# Nanobody mutations against the molybdopterin synthase sulfur carrier subunit

The nanobody covered a mostly hydrophobic patch of strands and loops, edged by charged side chains, on the molybdopterin synthase sulfur carrier subunit from Gammaproteobacteria. Structures and outcomes alike were computed by a model, and none was measured in an assay.

Target sequence: MTALTVHCLGAFRDLGDSFTIDVDDVTVGAIRDEVSRHLLALNRSDLDGVLKRSIFAEGDELLKDHATVSGSEISLLPPVAGG

Starting nanobody: DVQLVESGGGLVQPGGSLRLSCAASGFTFSINMMSWFRQAPGKEREFIGAIIIDLDKAYYAVSEKGRFTISRDNSKNTLYLQMNSLRPEDTAVYYCAAKDTDTLGWDEESFNYWGQGTLVTVSS

Predicted structure:
């Protein structure tokens, strides 16, 4: 289990500035799945469509779903369209 | 029509620096990302980094951290790539790209506007 802080941007700001997830697998794909489970726990599965279209960054580095996170913090970048 | 024109490529010695420019015209407010890619001979096109317009912030692929800086001049609608500490393996055609989709995806197929490319050769 690895604890990660997920920083919220854009549409995800309704969830607060950040939240913490625990993951066994530090690939971005697994992290996306755990974020979806977090949304379900908050009764915010309405954001799953946005999450599917979102990308993750570690610092200023964009990560594909097969990439792994090396630190303890990650940013969740939703689509910029829509206000 | 959206048009992207790269310039600034050329021959540079290893360890040198070069700044590429991408002049953009015909942009609509729907453009949400501008990016640099490169393609070395015999290789797939490779993402370097992008500016997410709404955030006015540059993000990069892992491999080129610290040597390359992407910036944008909002008043001139121009994207820049500053390349430092250049190596022979940086030899490639460098492309400017832009997208107007509602996603932040950065696979090359998600970009719908491309420049013609500018050649950078790093050789002694």
């Amino acid at each position: 289990m690895t604890a990660l802080t997920v920083h919220c941007l854009g549409a995800f700001r309704d969830l607060g500035d950040s939240f913490t997830i625990d993951v066994d697998d530090v690939t971005v794909g697994a992290i996306r799945d755990e974020v979806s489970r977090h949304l379900l726990a908050l009764n915010r599965s309405d954001l799953d469509g946005v999450l599917k279209r979102s990308i993750f960054a570690e610092g200023d580095e964009l990560l594909k779903d097969h990439a792994t996170v090396s630190g303890s913090e990650i940013s969740l970048l939703p689509p910029v369209a829509g206000g | 029509d959206v048009q992207l024109v790269e310039s600034g490529g050329g021959l540079v010695q290893p360890g040198g620096s070069l700044r590429l420019s991408c002049a953009a015209s015909g942009f609509t407010f729907s453009i949400n990302m501008m990016s640099w890619f490169r393609q070395a001979p015999g290789k797939e096109r490779e993402f370097i980094g992008a500016i997410i317009i709404d955030l006015d912030k540059a993000y990069y692929a892992v491999s080129e951290k610290g040597r390359f800086t992407i910036s944008r001049d909002n008043s001139k609608n121009t994207l820049y790539l500053q390349m430092n500490s250049l190596r022979p393996e940086d030899t490639a055609v460098y492309y400017c790209a832009a997208k107007d989709t509602d996603t932040l995806g950065w696979d090359e197929e998600s970009f719908n506007y491309w420049g013609q490319g500018t050649l950078v050769t790093v050789s002694s």

On the target, the patch comprised strand residues Ile55, Ala57 and Leu77, helix residue Arg53, the loop from Gly59 to Lys64, and the tail around Pro79 and Val80. Numbering runs sequentially along each chain and follows no antibody scheme. Each mutant was compared with the parent sequence, meaning the best design up to that point, and mutations were carried forward only where stated.

## Alanine 58 to lysine

Ala58, in the binder's CDR2, only grazed target Asp60. Lysine here was predicted to weaken binding greatly. The mutant could not be placed reliably on the target, so the cause was uncertain, but a long, charged side chain may have disturbed the neighbouring binder residues that held the target loop.

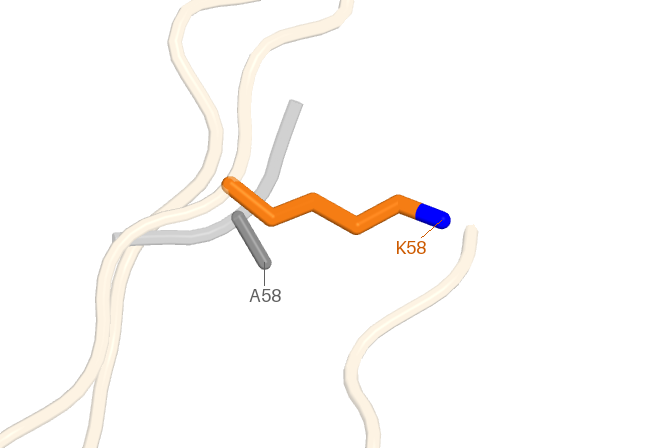
Alanine 58 to lysine, with the old side chain gray and the new one orange; target residues, blue in close-ups, were too distant to draw here. Each close-up shows one of several predicted models, with close polar atoms joined by dashes; some don't hold up in repeat predictions, and the text doesn't count them.

## Aspartate 102 to tyrosine

In CDR3, binder Asp102 formed a salt bridge with target Arg53. Computed binding went down with tyrosine. No dependable model of the complex emerged, though the large ring may have been hard to fit beside the target's tail.

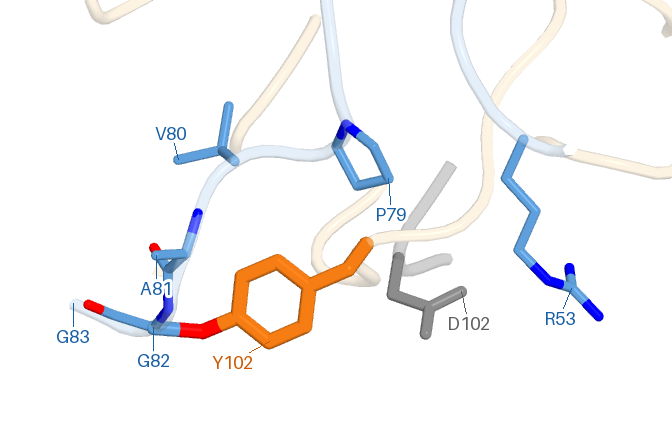
Aspartate 102 to tyrosine, with target Arg53 and Pro79 through Gly83.

## Leucine 104 to methionine

Binder Leu104, in CDR3, lay against target Ile55, Leu77 and Pro79. Methionine left predicted binding about the same. It touched target Ile55 and Pro79 but not Leu77, suggesting that a flexible hydrophobic chain could serve without reproducing every contact.

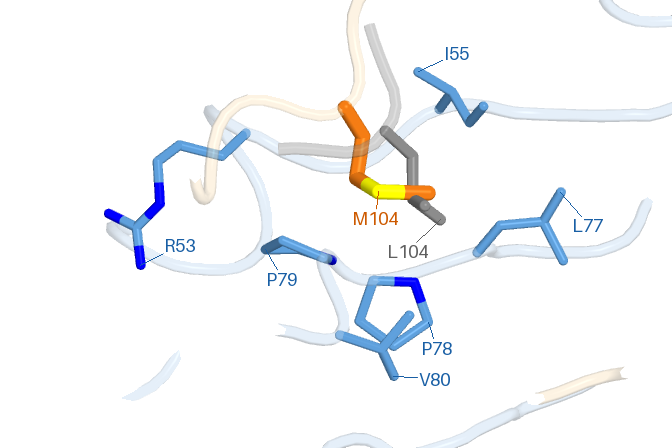
Leucine 104 to methionine, with target Arg53, Ile55 and Leu77 through Val80.

## Tyrosine 59 to histidine

Tyr59 of the binder's CDR2 rested on target Ala57, Asp60, Leu62 and Leu77. Predicted binding was weaker with histidine, and the binder's position became uncertain. The smaller, more polar ring probably covered this largely hydrophobic surface less well.

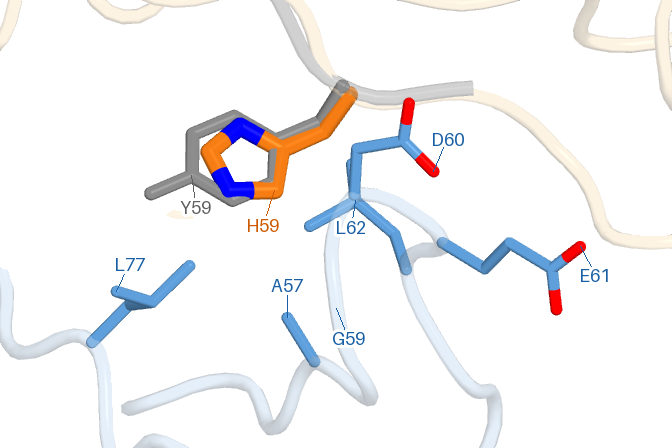
Tyrosine 59 to histidine, with target Ala57, Asp60, Leu62 and Leu77.

## Serine 110 to aspartate

Binder Ser110, in CDR3, had no consistent contact with the target. Aspartate was predicted to strengthen binding, and Asp110 entered the parent sequence. It made no lasting contact either, so the contacts did not explain the gain; an effect on loop shape or overall charge was possible.

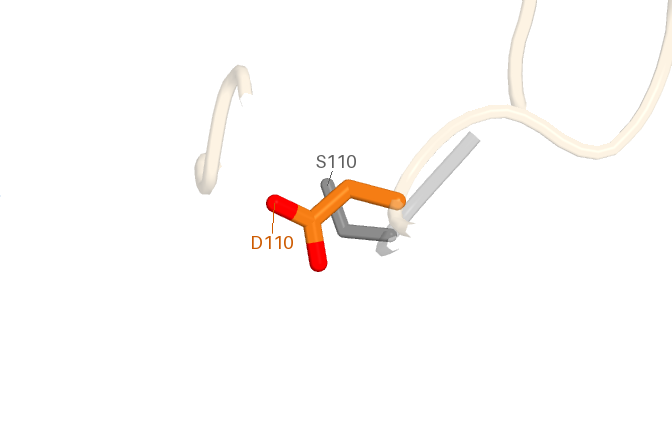
Serine 110 to aspartate, with no target residue near enough to draw.

## Tryptophan 106 to tyrosine

The binder's CDR3 residue Trp106 spanned target Ile55, Leu62, Leu63 and Lys64. With tyrosine, computed binding hardly moved. The new ring lost target Leu63, kept the other contacts and formed a hydrogen bond to the Lys64 backbone, which may have offset its smaller surface.

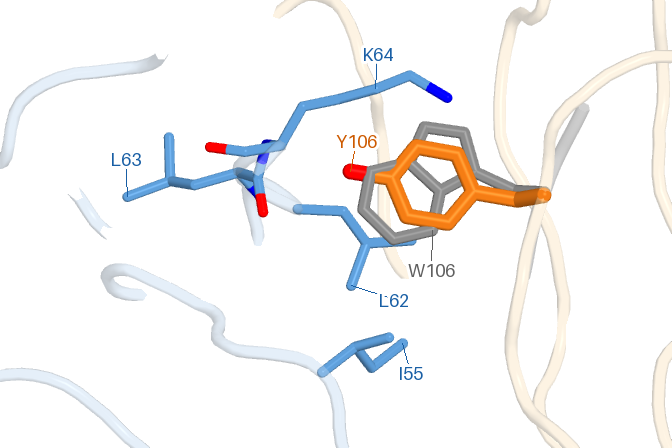
Tryptophan 106 to tyrosine, with target Ile55, Leu62, Leu63 and Lys64.

## Aspartate 102 to glutamine

This mutation removed the charge that paired binder Asp102 with target Arg53. It was expected neither to help nor to hurt. Gln102 lacked the salt bridge but made a backbone-to-backbone hydrogen bond with target Val80. The charge therefore seemed dispensable, making bulk the likelier problem with tyrosine.

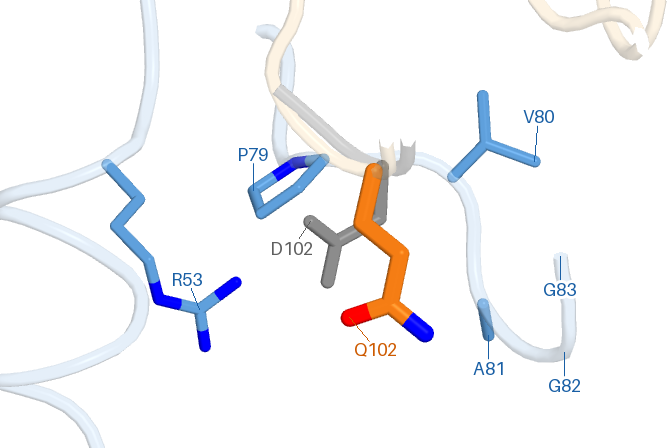
Aspartate 102 to glutamine, with target Arg53 and Pro79 through Gly83.

## Tyrosine 59 to histidine, alongside Asp110

Histidine again replaced binder Tyr59 over target Ala57, Asp60, Leu62 and Leu77, now in a parent sequence carrying Asp110. Computed binding fell steeply, and there was no reliable placement of the binder. Whatever Asp110 contributed apparently could not make up for the tyrosine ring.

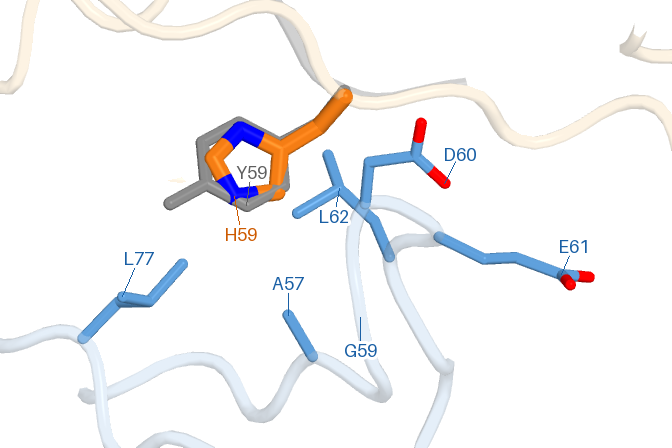
Tyrosine 59 to histidine, with target Ala57, Gly59 through Leu62, and Leu77.

## Tyrosine 59 to threonine

Threonine offered a hydroxyl on a short side chain where binder Tyr59 had reached target Ala57, Asp60, Leu62 and Leu77. Predicted binding was far weaker. The modelled complex was too uncertain to read contacts from, but a hydroxyl without the ring's reach and surface appeared insufficient.

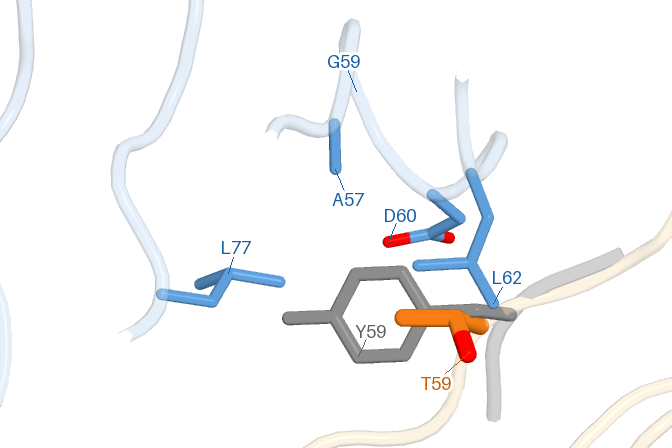
Tyrosine 59 to threonine, with target Ala57, Asp60, Leu62 and Leu77.

## Asparagine 32 to valine

Binder Asn32, in CDR1, touched target Val80. Valine made no appreciable difference to computed binding. It kept that contact, while binder Thr103 came to rest against target Arg53. Greater hydrophobicity alone seemed to offer little at this position.

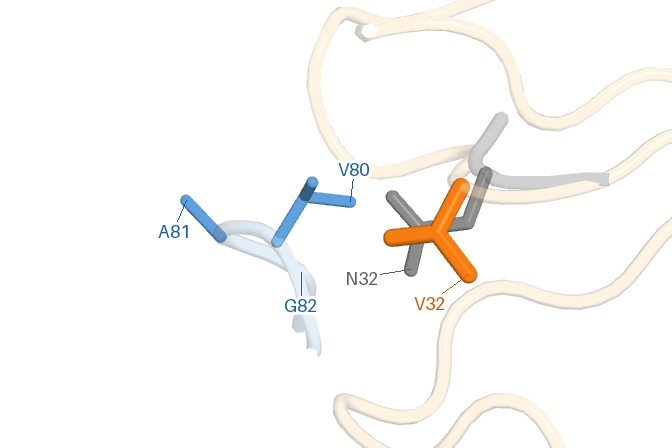
Asparagine 32 to valine, with target Val80, Ala81 and Gly82.

## Asparagine 32 to threonine

The same binder asparagine, beside target Val80, was next changed to threonine. This mutation was expected to help, and Thr32 joined Asp110 in the parent sequence. Its contact was still target Val80, leaving the gain unexplained. Since threonine resembles valine in shape, its hydroxyl may have mattered, perhaps by suiting a partly exposed site.

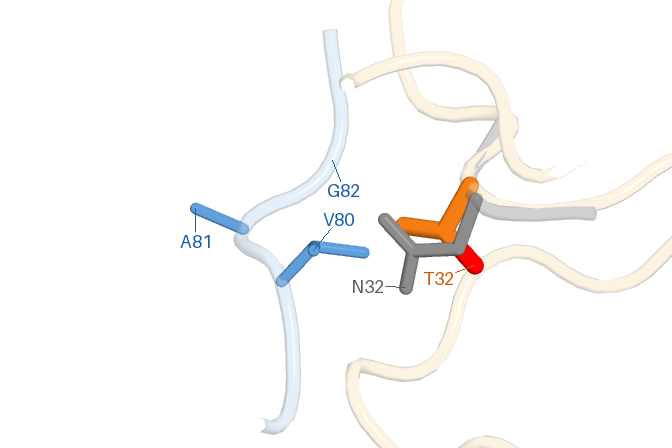
Asparagine 32 to threonine, with target Val80, Ala81 and Gly82.

## Glycine 105 to histidine

Gly105 in the binder's CDR3 had no side chain and no persistent target contact. Computed binding went up sharply with histidine, which was carried forward. His105 lay against target Arg53 and Ile55, and binder Thr103 also gained contact with that arginine. The ring probably covered surface that glycine had left bare; the Thr103 contact seemed less important, having appeared in the Val32 mutant without benefit.

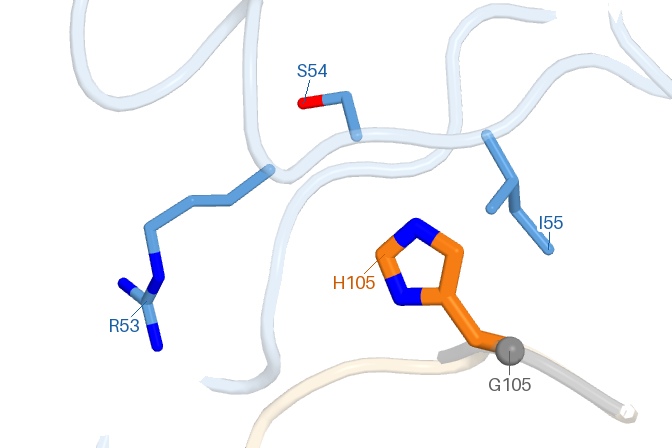
Glycine 105 to histidine, with target Arg53, Ser54 and Ile55.

## Tyrosine 59 to leucine

Leucine put an aliphatic side chain where binder Tyr59 met target Ala57, Asp60, Leu62 and Leu77. It was predicted to weaken binding severely. Leu59 retained the target's loop residues Asp60 and Leu62 but missed both strand residues, and binder Thr103 lost target Arg53. Hydrophobicity was apparently not enough without the reach to bridge loop and strands.

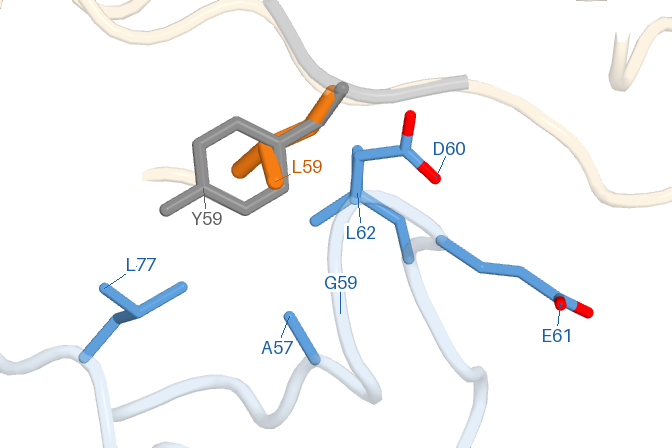
Tyrosine 59 to leucine, with target Ala57, Asp60, Leu62 and Leu77.

## Aspartate 54 to glycine

Binder Asp54, in CDR2, made only a glancing contact with target Val80. Glycine was expected to hurt. It too merely brushed Val80, but contacts shifted around it. Binder Leu55 gained target Leu77 and Val80, while binder Thr32 lost Val80. Binder Asp102 settled against target Arg53, giving up Pro79 and its backbone hydrogen bond with Val80. Glycine's flexibility may have let CDR2 rearrange and unsettle the hold on the target's tail.

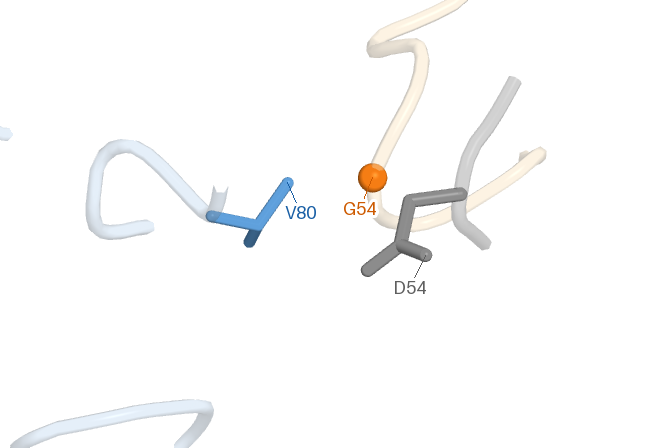
Aspartate 54 to glycine, with target Val80.

## Histidine 105 to phenylalanine

The ring of binder His105 sat on target Arg53 and Ile55. Predicted binding was essentially unchanged with phenylalanine, so histidine stayed. Phe105 touched the same residues, suggesting that a flat ring mattered more than histidine's nitrogens.

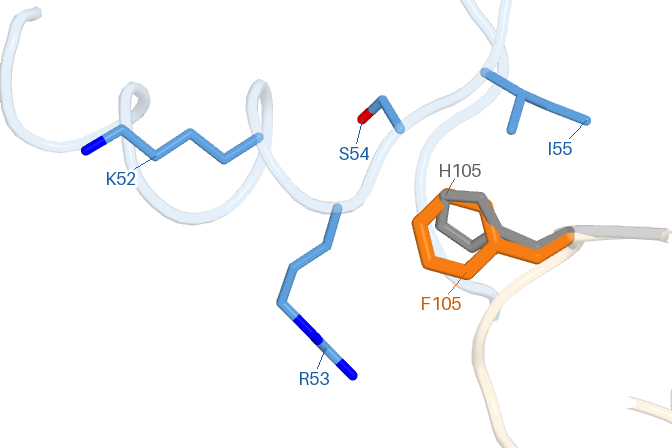
Histidine 105 to phenylalanine, with target Lys52 through Ile55.

## Aspartate 54 to leucine

Binder Asp54, just within reach of target Val80, was exchanged for a hydrophobic residue of similar shape. Computed binding stayed about level. Leu54 made fuller contact with target Val80, binder Phe29 and Ile31 formed backbone hydrogen bonds with target Gly83, and binder Thr32 touched target Gly82. These additions may have counted for little because a glycine-rich chain end is costly to hold still.

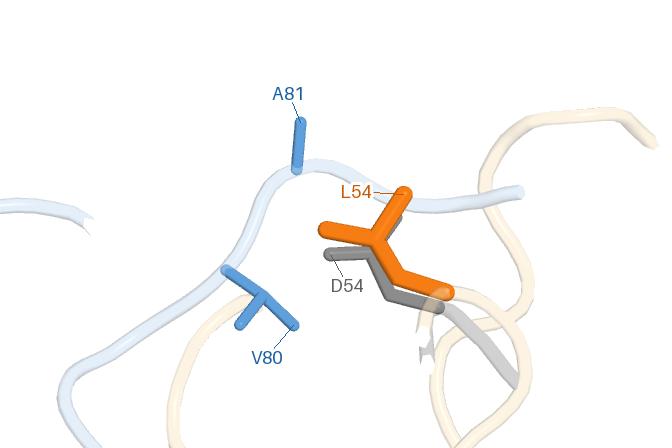
Aspartate 54 to leucine, with target Val80 and Ala81.

## Leucine 104 to isoleucine

In this parent sequence, binder Leu104 contacted target Ile55 and Leu77. Its isomer made predicted binding much weaker. Ile104 touched target Arg53 and Ile55, while binder Asp102 lost its salt bridge to Arg53, its contact with Pro79 and its backbone bond to Val80. Methionine had given up target Leu77 at no cost, so the likelier cause was branching next to the backbone, which may have distorted CDR3.

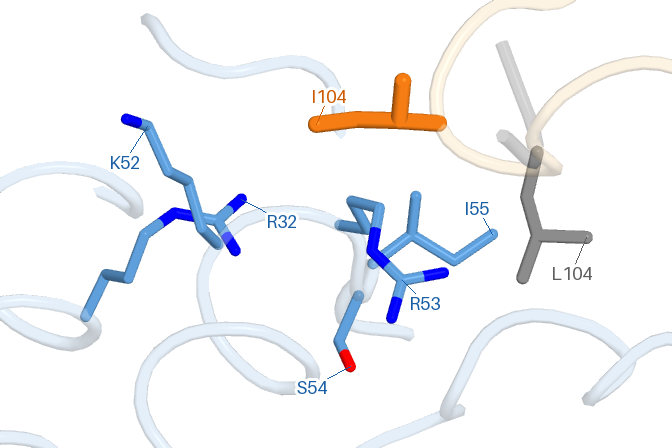
Leucine 104 to isoleucine, with the old binder laid onto the new pose, and target Arg32 and Lys52 through Ile55.

## Aspartate 102 to asparagine

By now binder Asp102 paired with target Arg53, touched Pro79 and made a backbone hydrogen bond with Val80. Asparagine was predicted to leave binding much as it was. Asn102 kept the backbone bond and leaned on target Val80, although the salt bridge and Pro79 contact disappeared and binder Thr103 left target Arg53. As with glutamine, backbone pairing seemed to matter more than charge.

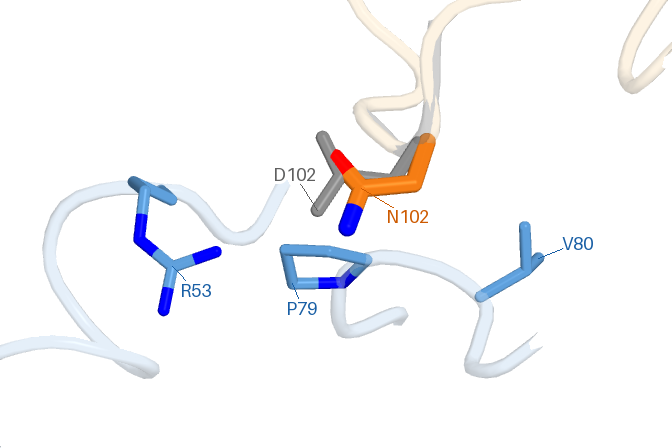
Aspartate 102 to asparagine, with target Arg53, Pro79 and Val80.

## Tryptophan 106 to asparagine

A small amide replaced the rings of binder Trp106, which covered target Ile55, Leu62, Leu63 and Lys64. Computed binding went down. Asn106 touched target Leu62 and hydrogen-bonded to Lys64, but lost Ile55 and Leu63. Given that tyrosine was tolerated, the site probably needed a broad aromatic surface that a hydrogen bond could not replace.

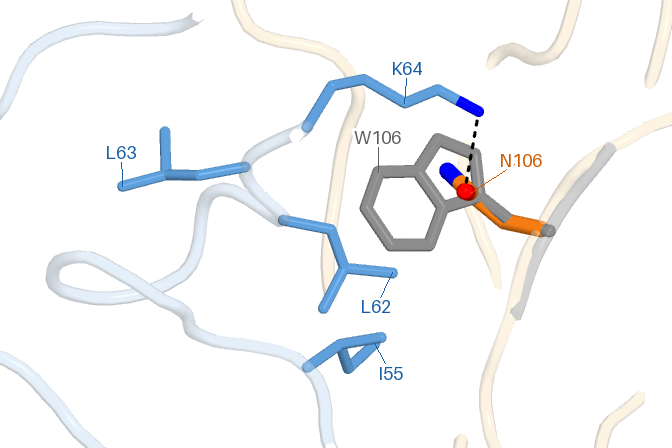
Tryptophan 106 to asparagine, with target Ile55, Leu62, Leu63 and Lys64.

## The resulting nanobody

The best design combined serine 110 to aspartate, asparagine 32 to threonine and glycine 105 to histidine. Its predicted binding was far stronger than that of the starting nanobody, and its interface was modelled with confidence.

Final sequence: DVQLVESGGGLVQPGGSLRLSCAASGFTFSITMMSWFRQAPGKEREFIGAIIIDLDKAYYAVSEKGRFTISRDNSKNTLYLQMNSLRPEDTAVYYCAAKDTDTLHWDEEDFNYWGQGTLVTVSS

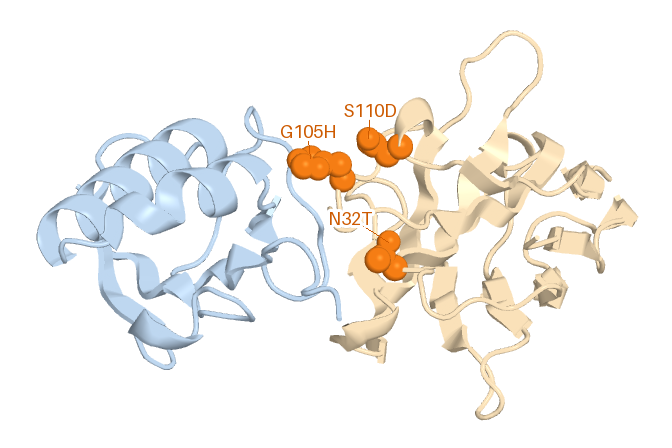
The whole final complex, with the target pale blue, the binder pale orange and the side chains that differ from the start as orange spheres.

## What this target wanted from a binder

The predictions favored broad rings over the target's hydrophobic patch. Binder Tyr59 bridged target Ala57, Asp60, Leu62 and Leu77, and no tested replacement matched it. Histidine or phenylalanine at binder position 105 covered target Arg53 and Ile55, and tryptophan or tyrosine at 106 reached from target Ile55 to Lys64. Beside them, binder position 104 suited leucine or methionine.

Along the target's tail, the predictions favored threonine at binder position 32 and accepted aspartate, asparagine or glutamine at 102, each able to pair with the backbone of target Val80. Aspartate was preferred to serine at binder position 110, for no visible reason. Other contacts were present but untested: binder Phe47 on target Leu62, the backbone of binder Tyr60 bonded to target Asp60 and Leu62, binder Thr103 on target Arg53 and Pro79, and binder Asp107 paired with target Lys64.

In the binder, the predictions argued against lysine at 58, smaller residues at 59, glycine at 54, tyrosine at 102, isoleucine at 104 and a small polar residue such as asparagine at 106.